# Substitutions in a minibinder against a rhodanese domain-containing protein

An aspartate stands out on a largely nonpolar surface of the target, a rhodanese domain-containing protein from Flavobacteriales. A 75-residue minibinder meets this surface with its second and third helices. All structures here are computer models, and every binding outcome is predicted from them rather than measured.

Target sequence: MGNKLGLTIALGVGLFFTSCQTNQVEQVITVDEIQQIIVSLNNVDLVDLSDRSNILIDVRTPEEYAEGHVPGAINLNVKDDNFSKNVAELDSTKNYYIYCRSGVRAKSAEAIMLENNLKSVHTFQDGMLTYKGQIEK

Starting binder: SEEARRELIKELARAAEEFLKEVKELRKIDPALAEFKIRKAMFNFWVDVKDLIKQGDEEAKELLARFAREILKLQ

Predicted structure:
Amino acid sequence: MGNKLGLTIALGVGLFFTSCQTNQVEQVITVDEIQQIIVSLNNVDLVDLSDRSNILIDVRTPEEYAEGHVPGAINLNVKDDNFSKNVAELDSTKNYYIYCRSGVRAKSAEAIMLENNLKSVHTFQDGMLTYKGQIEK
Amino acid sequence: SEEARRELIKELARAAEEFLKEVKELRKIDPALAEFKIRKAMFNFWVDVKDLIKQGDEEAKELLARFAREILKLQ
């Protein structure tokens, strides 16, 4: 079950995916390569935040959040000693989309959220470091 | 459940086939809108299958890879 993908997908369709960029290489596109392109905070515009069941969470510090964050995001600092307690109070029926600066803290937050009975948690692999969209303060 | 899993995979496969037909025609008329719809379809598809894929579900992995491959052929 070896897979490989030789190209990085950009915004255009011409580089969306490659599995050696050939029609013959049907097993080369990997989930990891697909995930790297799709699961970027620069795709946050695709999350319908007008649907109140979708919650966007910035898990950075309050200082980082105040300097600029994705419009509509709430702040829950994963480094806060009370993070797990705050997560336990979240509505378990909602869909959570989480991000940080580079993806590292968000992965930590995801683990804690899943341990606290949240069923729908979606972590962006990057974050504000490479985010090019709208900013709210 | 295994039955719920099979139904999800089956419905996603059908939806992907319908989407590919629609977007192929849309690309001829409005390439920018087609690109946006492709981004959204891939994003939603991932959201729908990621837990199965994390659990090692080979059918879900193959379906996602096949959908991505068909999108690539539209270039």
């Amino acid at each position: 079950m070896g897979n490989k993908l030789g190209l990085t997908i950009a915004l255009g369709v011409g580089l969306f995916f490659t599995s050696c960029q050939t029609n013959q290489v049907e097993q080369v596109i990997t989930v990891d390569e697909i995930q790297q392109i799709i699961v970027s905070l620069n795709n946050v515009d695709l999350v319908d935040l007008s649907d109140r069941s979708n919650i966007l969470i910035d898990v950075r510090t309050p200082e980082e959040y105040a300097e600029g964050h994705v419009p509509g995001a709430i702040n829950l600092n994963v480094k806060d000693d009370n993070f797990s307690k705050n997560v336990a109070e979240l509505d378990s029926t909602k869909n959570y989309y989480i991000y940080c600066r580079s993806g590292v803290r968000a992965k930590s937050a995801e683990a804690i959220m899943l341990e606290n009975n949240l069923k729908s948690v979606h972590t962006f692999q990057d974050g504000m470091l490479t985010y090019k969209g709208q900013i709210e303060k | 459940s295994e039955e719920a899993r099979r139904e999800l995979i089956k419905e996603l496969a059908r939806a992907a086939e319908e989407f590919l037909k629609e977007v192929k025609e849309l690309r001829k008329i409005d390439p920018a809108l087609a690109e946006f719809k492709i981004r959204k379809a891939m994003f939603n598809f991932w959201v729908d299958v990621k837990d199965l894929i994390k659990q090692g579900d080979e059918e879900a992995k193959e379906l996602l890879a096949r959908f991505a491959r068909e999108i690539l052929k539209l270039q």

Each step is compared with the parent sequence, the best design up to that point. Substitutions are always in the binder.

## Step 1: Asp51→His/Ile71→Phe

Checked in silico, Asp51→His/Ile71→Phe looks like a wash. Neither residue at position 51 keeps a steady contact. Ile71 only grazes target Phe16, whereas Phe71 rests against target Ile37. The pose shifts and adds contacts with target His122 and Ile38, without evident benefit, so the parent sequence stays.

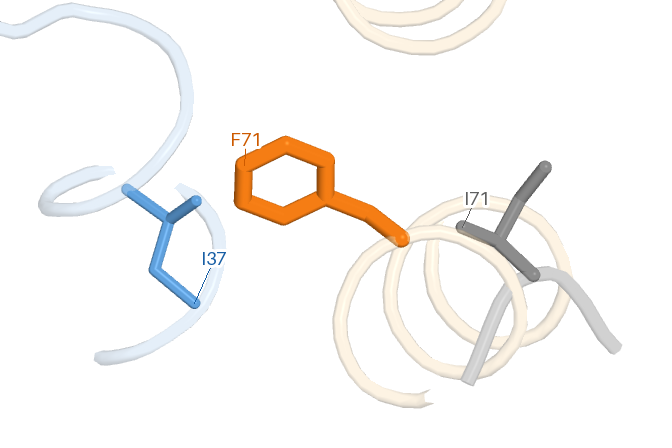
Ile71→Phe near target Ile37, with the old binder laid onto the new pose, the old side chain gray, the new one orange and target residues blue. Here and below, any dashes link polar atoms that lie close in one sampled model; only those that persist from model to model count as bonds in the text.

## Step 2: Arg27→Lys/Arg39→Glu/Lys61→Gly

If we introduce Arg27→Lys/Arg39→Glu/Lys61→Gly, we see much looser predicted binding, with no reliable pose. Arg27 has no steady contact, but Arg39 forms a salt bridge with target Asp45, hydrogen-bonds to Asn43 and lies against Leu46. Glutamate would bring a like charge toward Asp45, while glycine removes the side chain touching target Val31. Either could contribute, and the set is dropped.

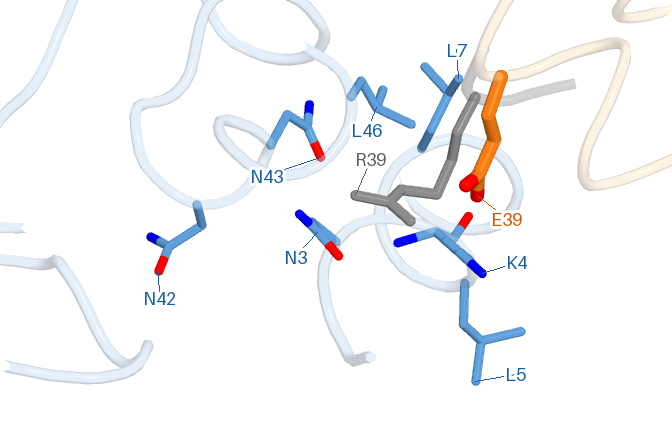
Arg39→Glu with target Asn42, Asn43 and Leu46.

## Step 3: Phe43→Tyr/Ala68→Leu/Arg69→His

With Phe43→Tyr/Ala68→Leu/Arg69→His introduced, predicted affinity falls and the pose is uncertain. Phe43 sits among target Ile38, Leu46, Val47 and Tyr97, where a hydroxyl may be hard to accommodate. Leucine might crowd target Ile34, which Ala68 touches, while Arg69 only brushes target Ile29. The effects cannot be separated, and none of the substitutions is kept.

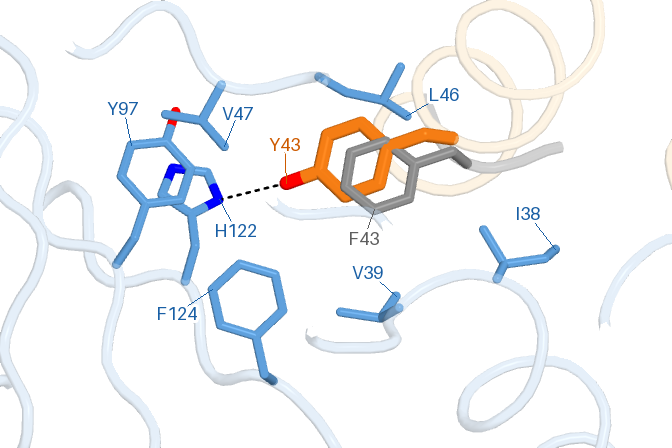
Phe43→Tyr among target Ile38, Leu46, Val47 and Tyr97.

## Step 4: Trp46→Phe

If you make Trp46→Phe, predicted binding goes down, and no placement is dependable. Trp46, on helix 2, spans target Gln35, Ile38 and Val39. The smaller phenyl ring probably covers too little of this helical surface, so tryptophan stays.

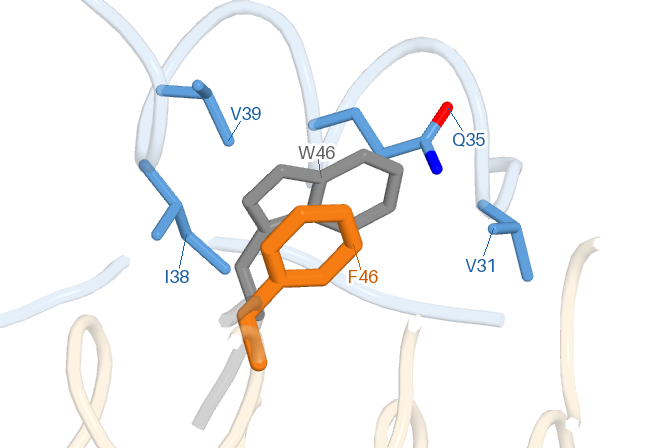
Trp46→Phe with target Val31, Gln35, Ile38 and Val39.

## Step 5: Arg39→Tyr

Checked in silico, Arg39→Tyr looks like a large downgrade, without a trustworthy pose. Tyrosine can pack and hydrogen-bond, but cannot replace the salt bridge to target Asp45. This isolated substitution suggests that arginine's charge or reach matters, and Arg39 remains.

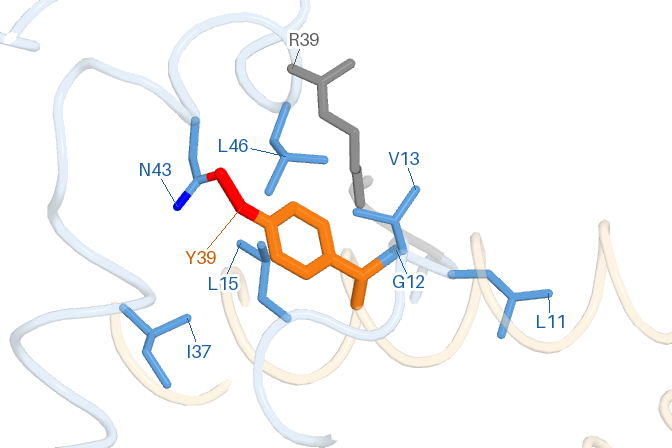
Arg39→Tyr with target Leu11, Asn43 and Leu46.

## Step 6: Lys40→Val/Leu72→Asp

If we introduce Lys40→Val/Leu72→Asp, the model gives looser binding and an unresolved pose. Valine's side chain cannot reproduce the hydrogen bond from Lys40 to the backbone of target Leu46. Aspartate puts a charge where Leu72 meets target Phe16. Either may be costly, and both are discarded.

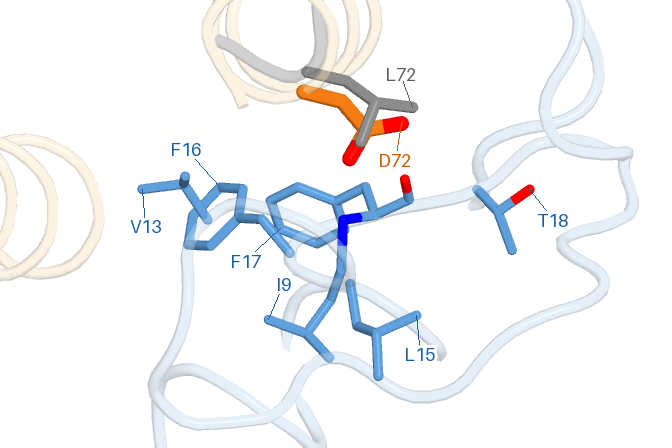
Leu72→Asp near target Leu15, Phe16 and Phe17, with the variant laid onto the parent's pose.

## Step 7: Arg27→Gln/Arg39→Gln/Glu58→Thr

With Arg27→Gln/Arg39→Gln/Glu58→Thr introduced, computed affinity falls sharply and the binder cannot be placed with confidence. Of the original residues, only Arg39 holds steady target contacts. Shorter, neutral glutamine cannot pair charges with target Asp45, a likely though not isolated cause. The parent sequence stands.

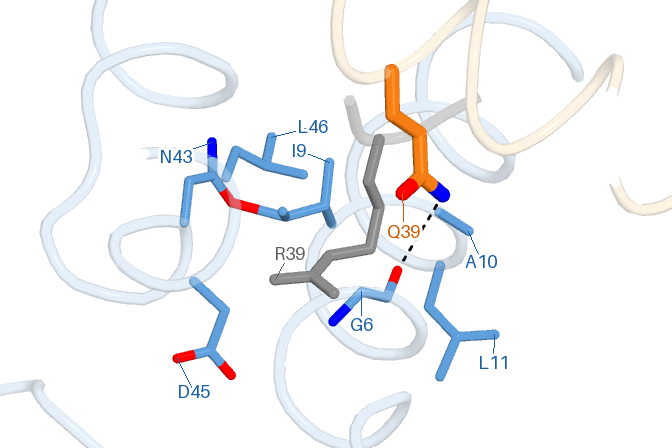
Arg39→Gln with target Asn43, Asp45 and Leu46.

## Step 8: Arg39→Leu

If you make Arg39→Leu, expected binding goes far down, with no credible pose. Leucine could in principle pack against target Leu46, but offers nothing to Asn43 or Asp45. Nonpolar contact alone appears insufficient, and arginine is retained.

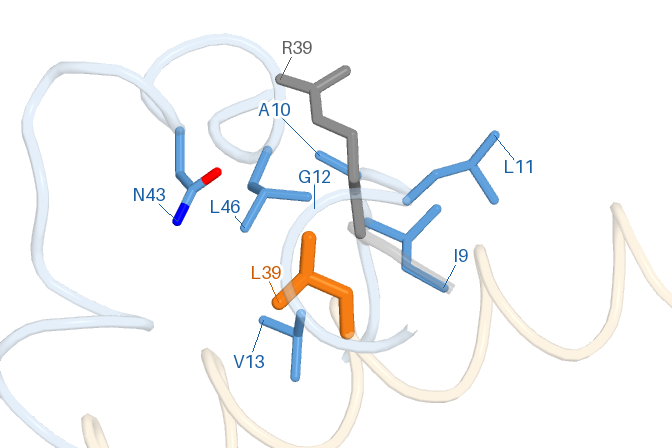
Arg39→Leu with target Leu11, Asn43 and Leu46.

## Step 9: Glu35→Ile/Arg39→Ala/Phe43→His

Checked in silico, Glu35→Ile/Arg39→Ala/Phe43→His looks like a downgrade, and the pose is doubtful. Glu35 merely skims target Val13. Alanine removes arginine's polar links, and histidine brings polarity into the nonpolar surroundings of Phe43. The contacts do not explain why the loss is milder than with other Arg39 replacements. The set is dropped.

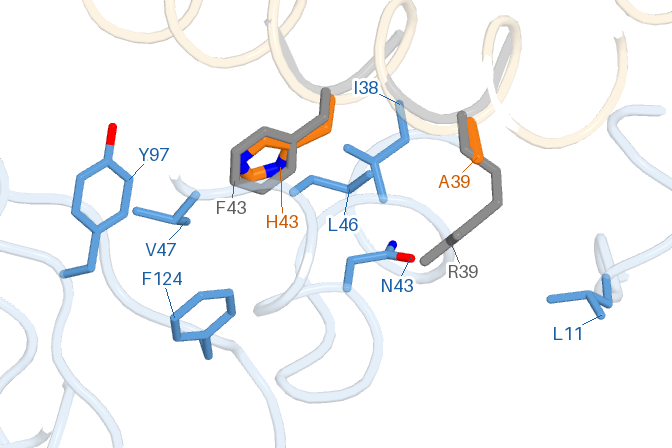
Arg39→Ala/Phe43→His near target Ile38, Asn43, Leu46 and Tyr97, with the variant laid onto the parent's pose.

## Step 10: Ala68→Arg

If we introduce Ala68→Arg, predicted binding is much looser, and no pose is convincing. Ala68, on helix 3, lies against target Ile34, where a long, charged side chain probably lacks room. Limited space would also fit the leucine result in step 3. Alanine stays.

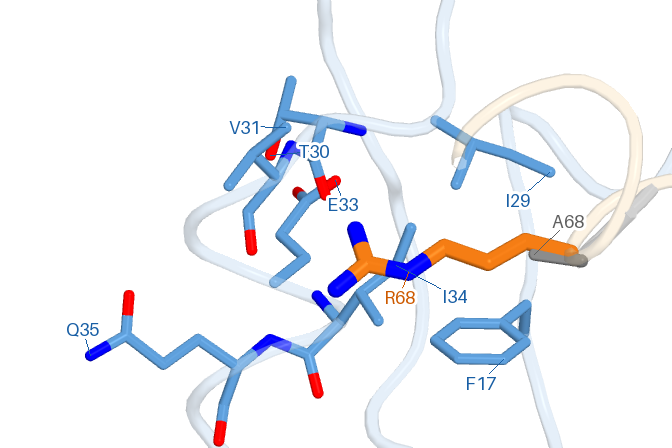
Ala68→Arg near target Ile29, Val31 and Ile34, with the variant laid onto the parent's pose.

## Step 11: Leu63→Ala

With Leu63→Ala introduced, modeled affinity rises. Neither side chain at this helix 3 position contacts the target steadily, so direct contacts do not explain the gain. The pose shifts, perhaps because the helix settles differently. This variant becomes the parent sequence.

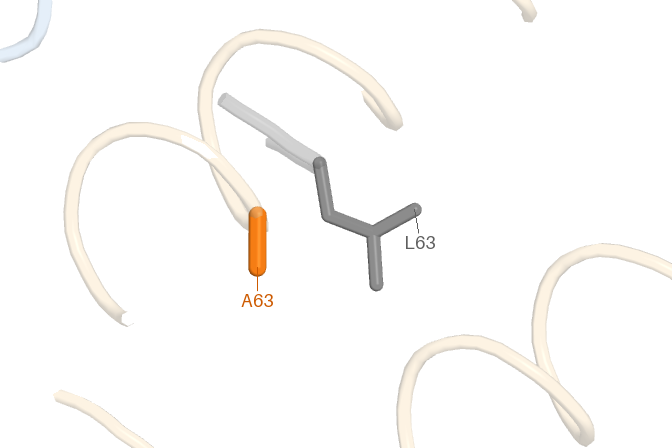
Leu63→Ala, with no target residue close enough to be drawn.

## Step 12: Leu64→Glu

If you make Leu64→Glu, predicted binding drops steeply and the pose becomes unreliable. Leu64 rests on target Ile34. A carboxylate there would probably shed water without gaining a polar partner, so leucine is kept.

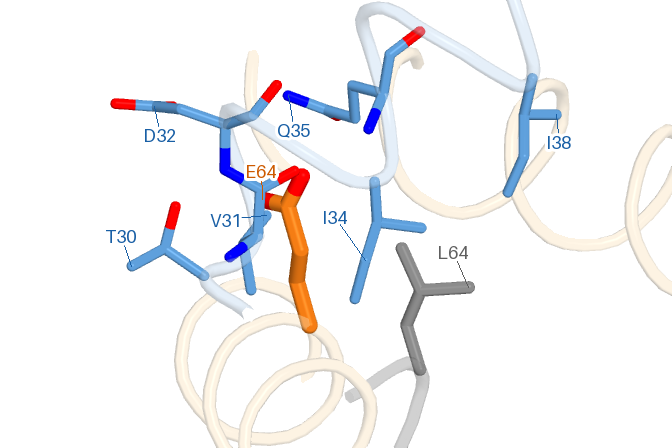
Leu64→Glu near target Val31, Ile34 and Ile38, with the variant laid onto the parent's pose.

## Step 13: Ala65→Leu

Checked in silico, Ala65→Leu looks like an upgrade. Ala65 hardly reaches target Ile34, whereas Leu65 lies against target Thr30 and Val31. Binder Trp46 and Leu64 also gain contact with Val31, suggesting that a nonpolar cluster closes around it. Leu65 is carried forward.

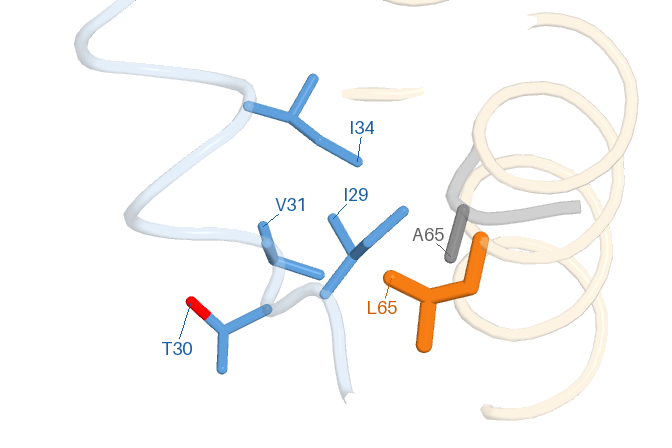
Ala65→Leu with target Ile29, Thr30, Val31 and Ile34.

## Step 14: Ala32→Lys/Lys50→Glu

If we introduce Ala32→Lys/Lys50→Glu, the prediction is tighter binding. Position 32 has no steady contact before or after. Lys50 hydrogen-bonds to the backbone of target Val121 and leans on His122; Glu50 instead hydrogen-bonds to His122. That bond may offset its unfavorable closeness to target Glu110, although neither substitution is tested alone. Both join the parent sequence.

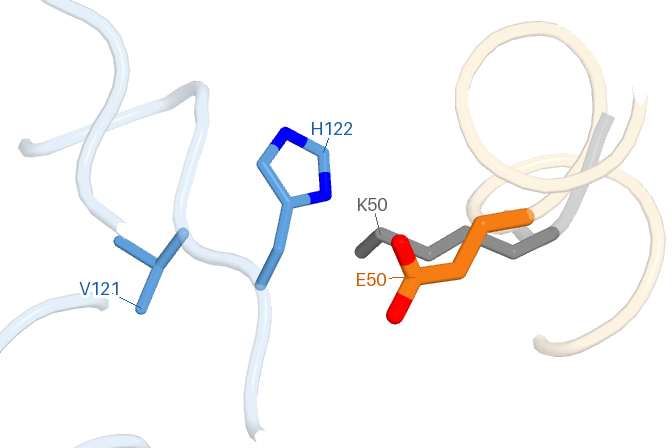
Lys50→Glu with target Val121 and His122.

## Step 15: Lys32→Glu/Lys61→Glu/Leu64→Phe

With Lys32→Glu/Lys61→Glu/Leu64→Phe introduced, computed affinity falls. Position 32 still lacks a steady contact, and Glu61 touches target Val31 as lysine does. Phe64 keeps target Ile34 but trades Val31 for Ile38. Binder Trp46 also gains Ile38, while Met42 and Phe43 lose it. The ring may disturb helix 2 packing, but the charge reversals could also matter. None is kept.

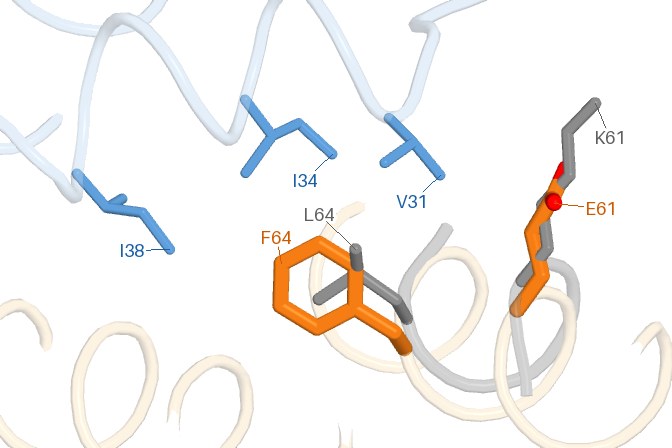
Leu64→Phe/Lys61→Glu with target Val31, Ile34 and Ile38.

## Step 16: Val47→Leu/Lys54→Tyr/Gln55→Lys

If you make Val47→Leu/Lys54→Tyr/Gln55→Lys, predicted binding goes up. Val47 touches target His122, and the longer Leu47 also reaches Tyr97. Position 54 exchanges a salt bridge with target Glu110 for a hydrogen bond to Gln35, while position 55 has no steady contact either way. Binder Glu50 no longer sits near Glu110, and Arg39 loses a hydrogen bond to the target Leu11 backbone. Fuller packing and reduced repulsion may both help, but no single substitution can be credited. All are kept.

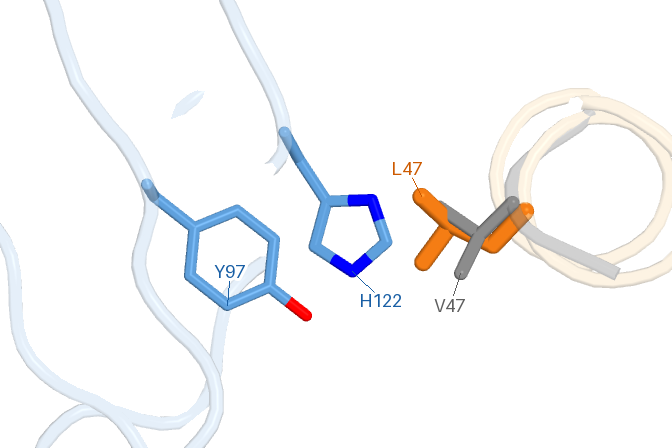
Val47→Leu with target Tyr97 and His122.

## The resulting design

The best design overall comes from step 16 and carries Ala32→Lys/Val47→Leu/Lys50→Glu/Lys54→Tyr/Gln55→Lys/Leu63→Ala/Ala65→Leu. It is predicted to bind far better than the starting binder, with a confidently modeled interface.

Final binder: SEEARRELIKELARAAEEFLKEVKELRKIDPKLAEFKIRKAMFNFWLDVEDLIYKGDEEAKEALLRFAREILKLQ

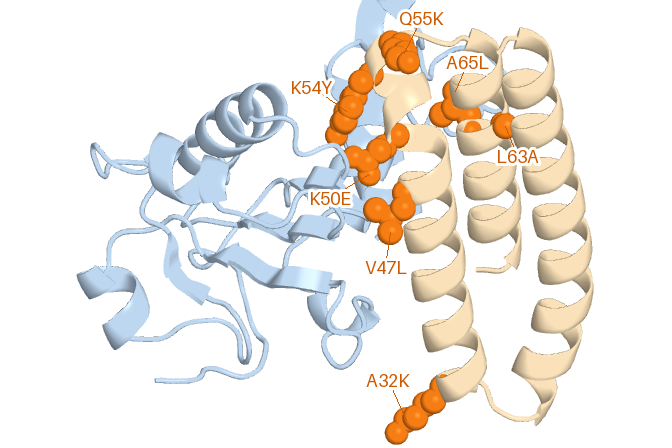
The final complex, with the target pale blue, the binder pale orange and side chains that differ from the start shown as orange spheres.

## What this target wants from a binder

On helix 2, the predictions favor arginine at position 39, facing target Asp45, Asn43 and Leu46; every variant lacking it fares worse. They also favor the broad ring of Trp46 over target Val31, Gln35 and Val39. Binder Phe36, Met42 and Phe43 supply nonpolar contact across target Ile38, Leu46 and Val47, and Lys40 bonds to the Leu46 backbone, though none is tested alone. Leu47 against target Tyr97 and His122, with hydrogen bonds from Glu50 to His122 and Tyr54 to Gln35, has support only from combined substitutions.

On helix 3, the predictions favor leucines at positions 64 and 65 around target Val31, and a small residue at 68 against target Ile34. Ala63 is also favored, apparently indirectly.

The models argue against removing Arg39, shrinking Trp46 or placing charge at positions 64 and 68. More tentatively, they disfavor polar rings at 43, an aromatic ring at 64 and an acid at 72.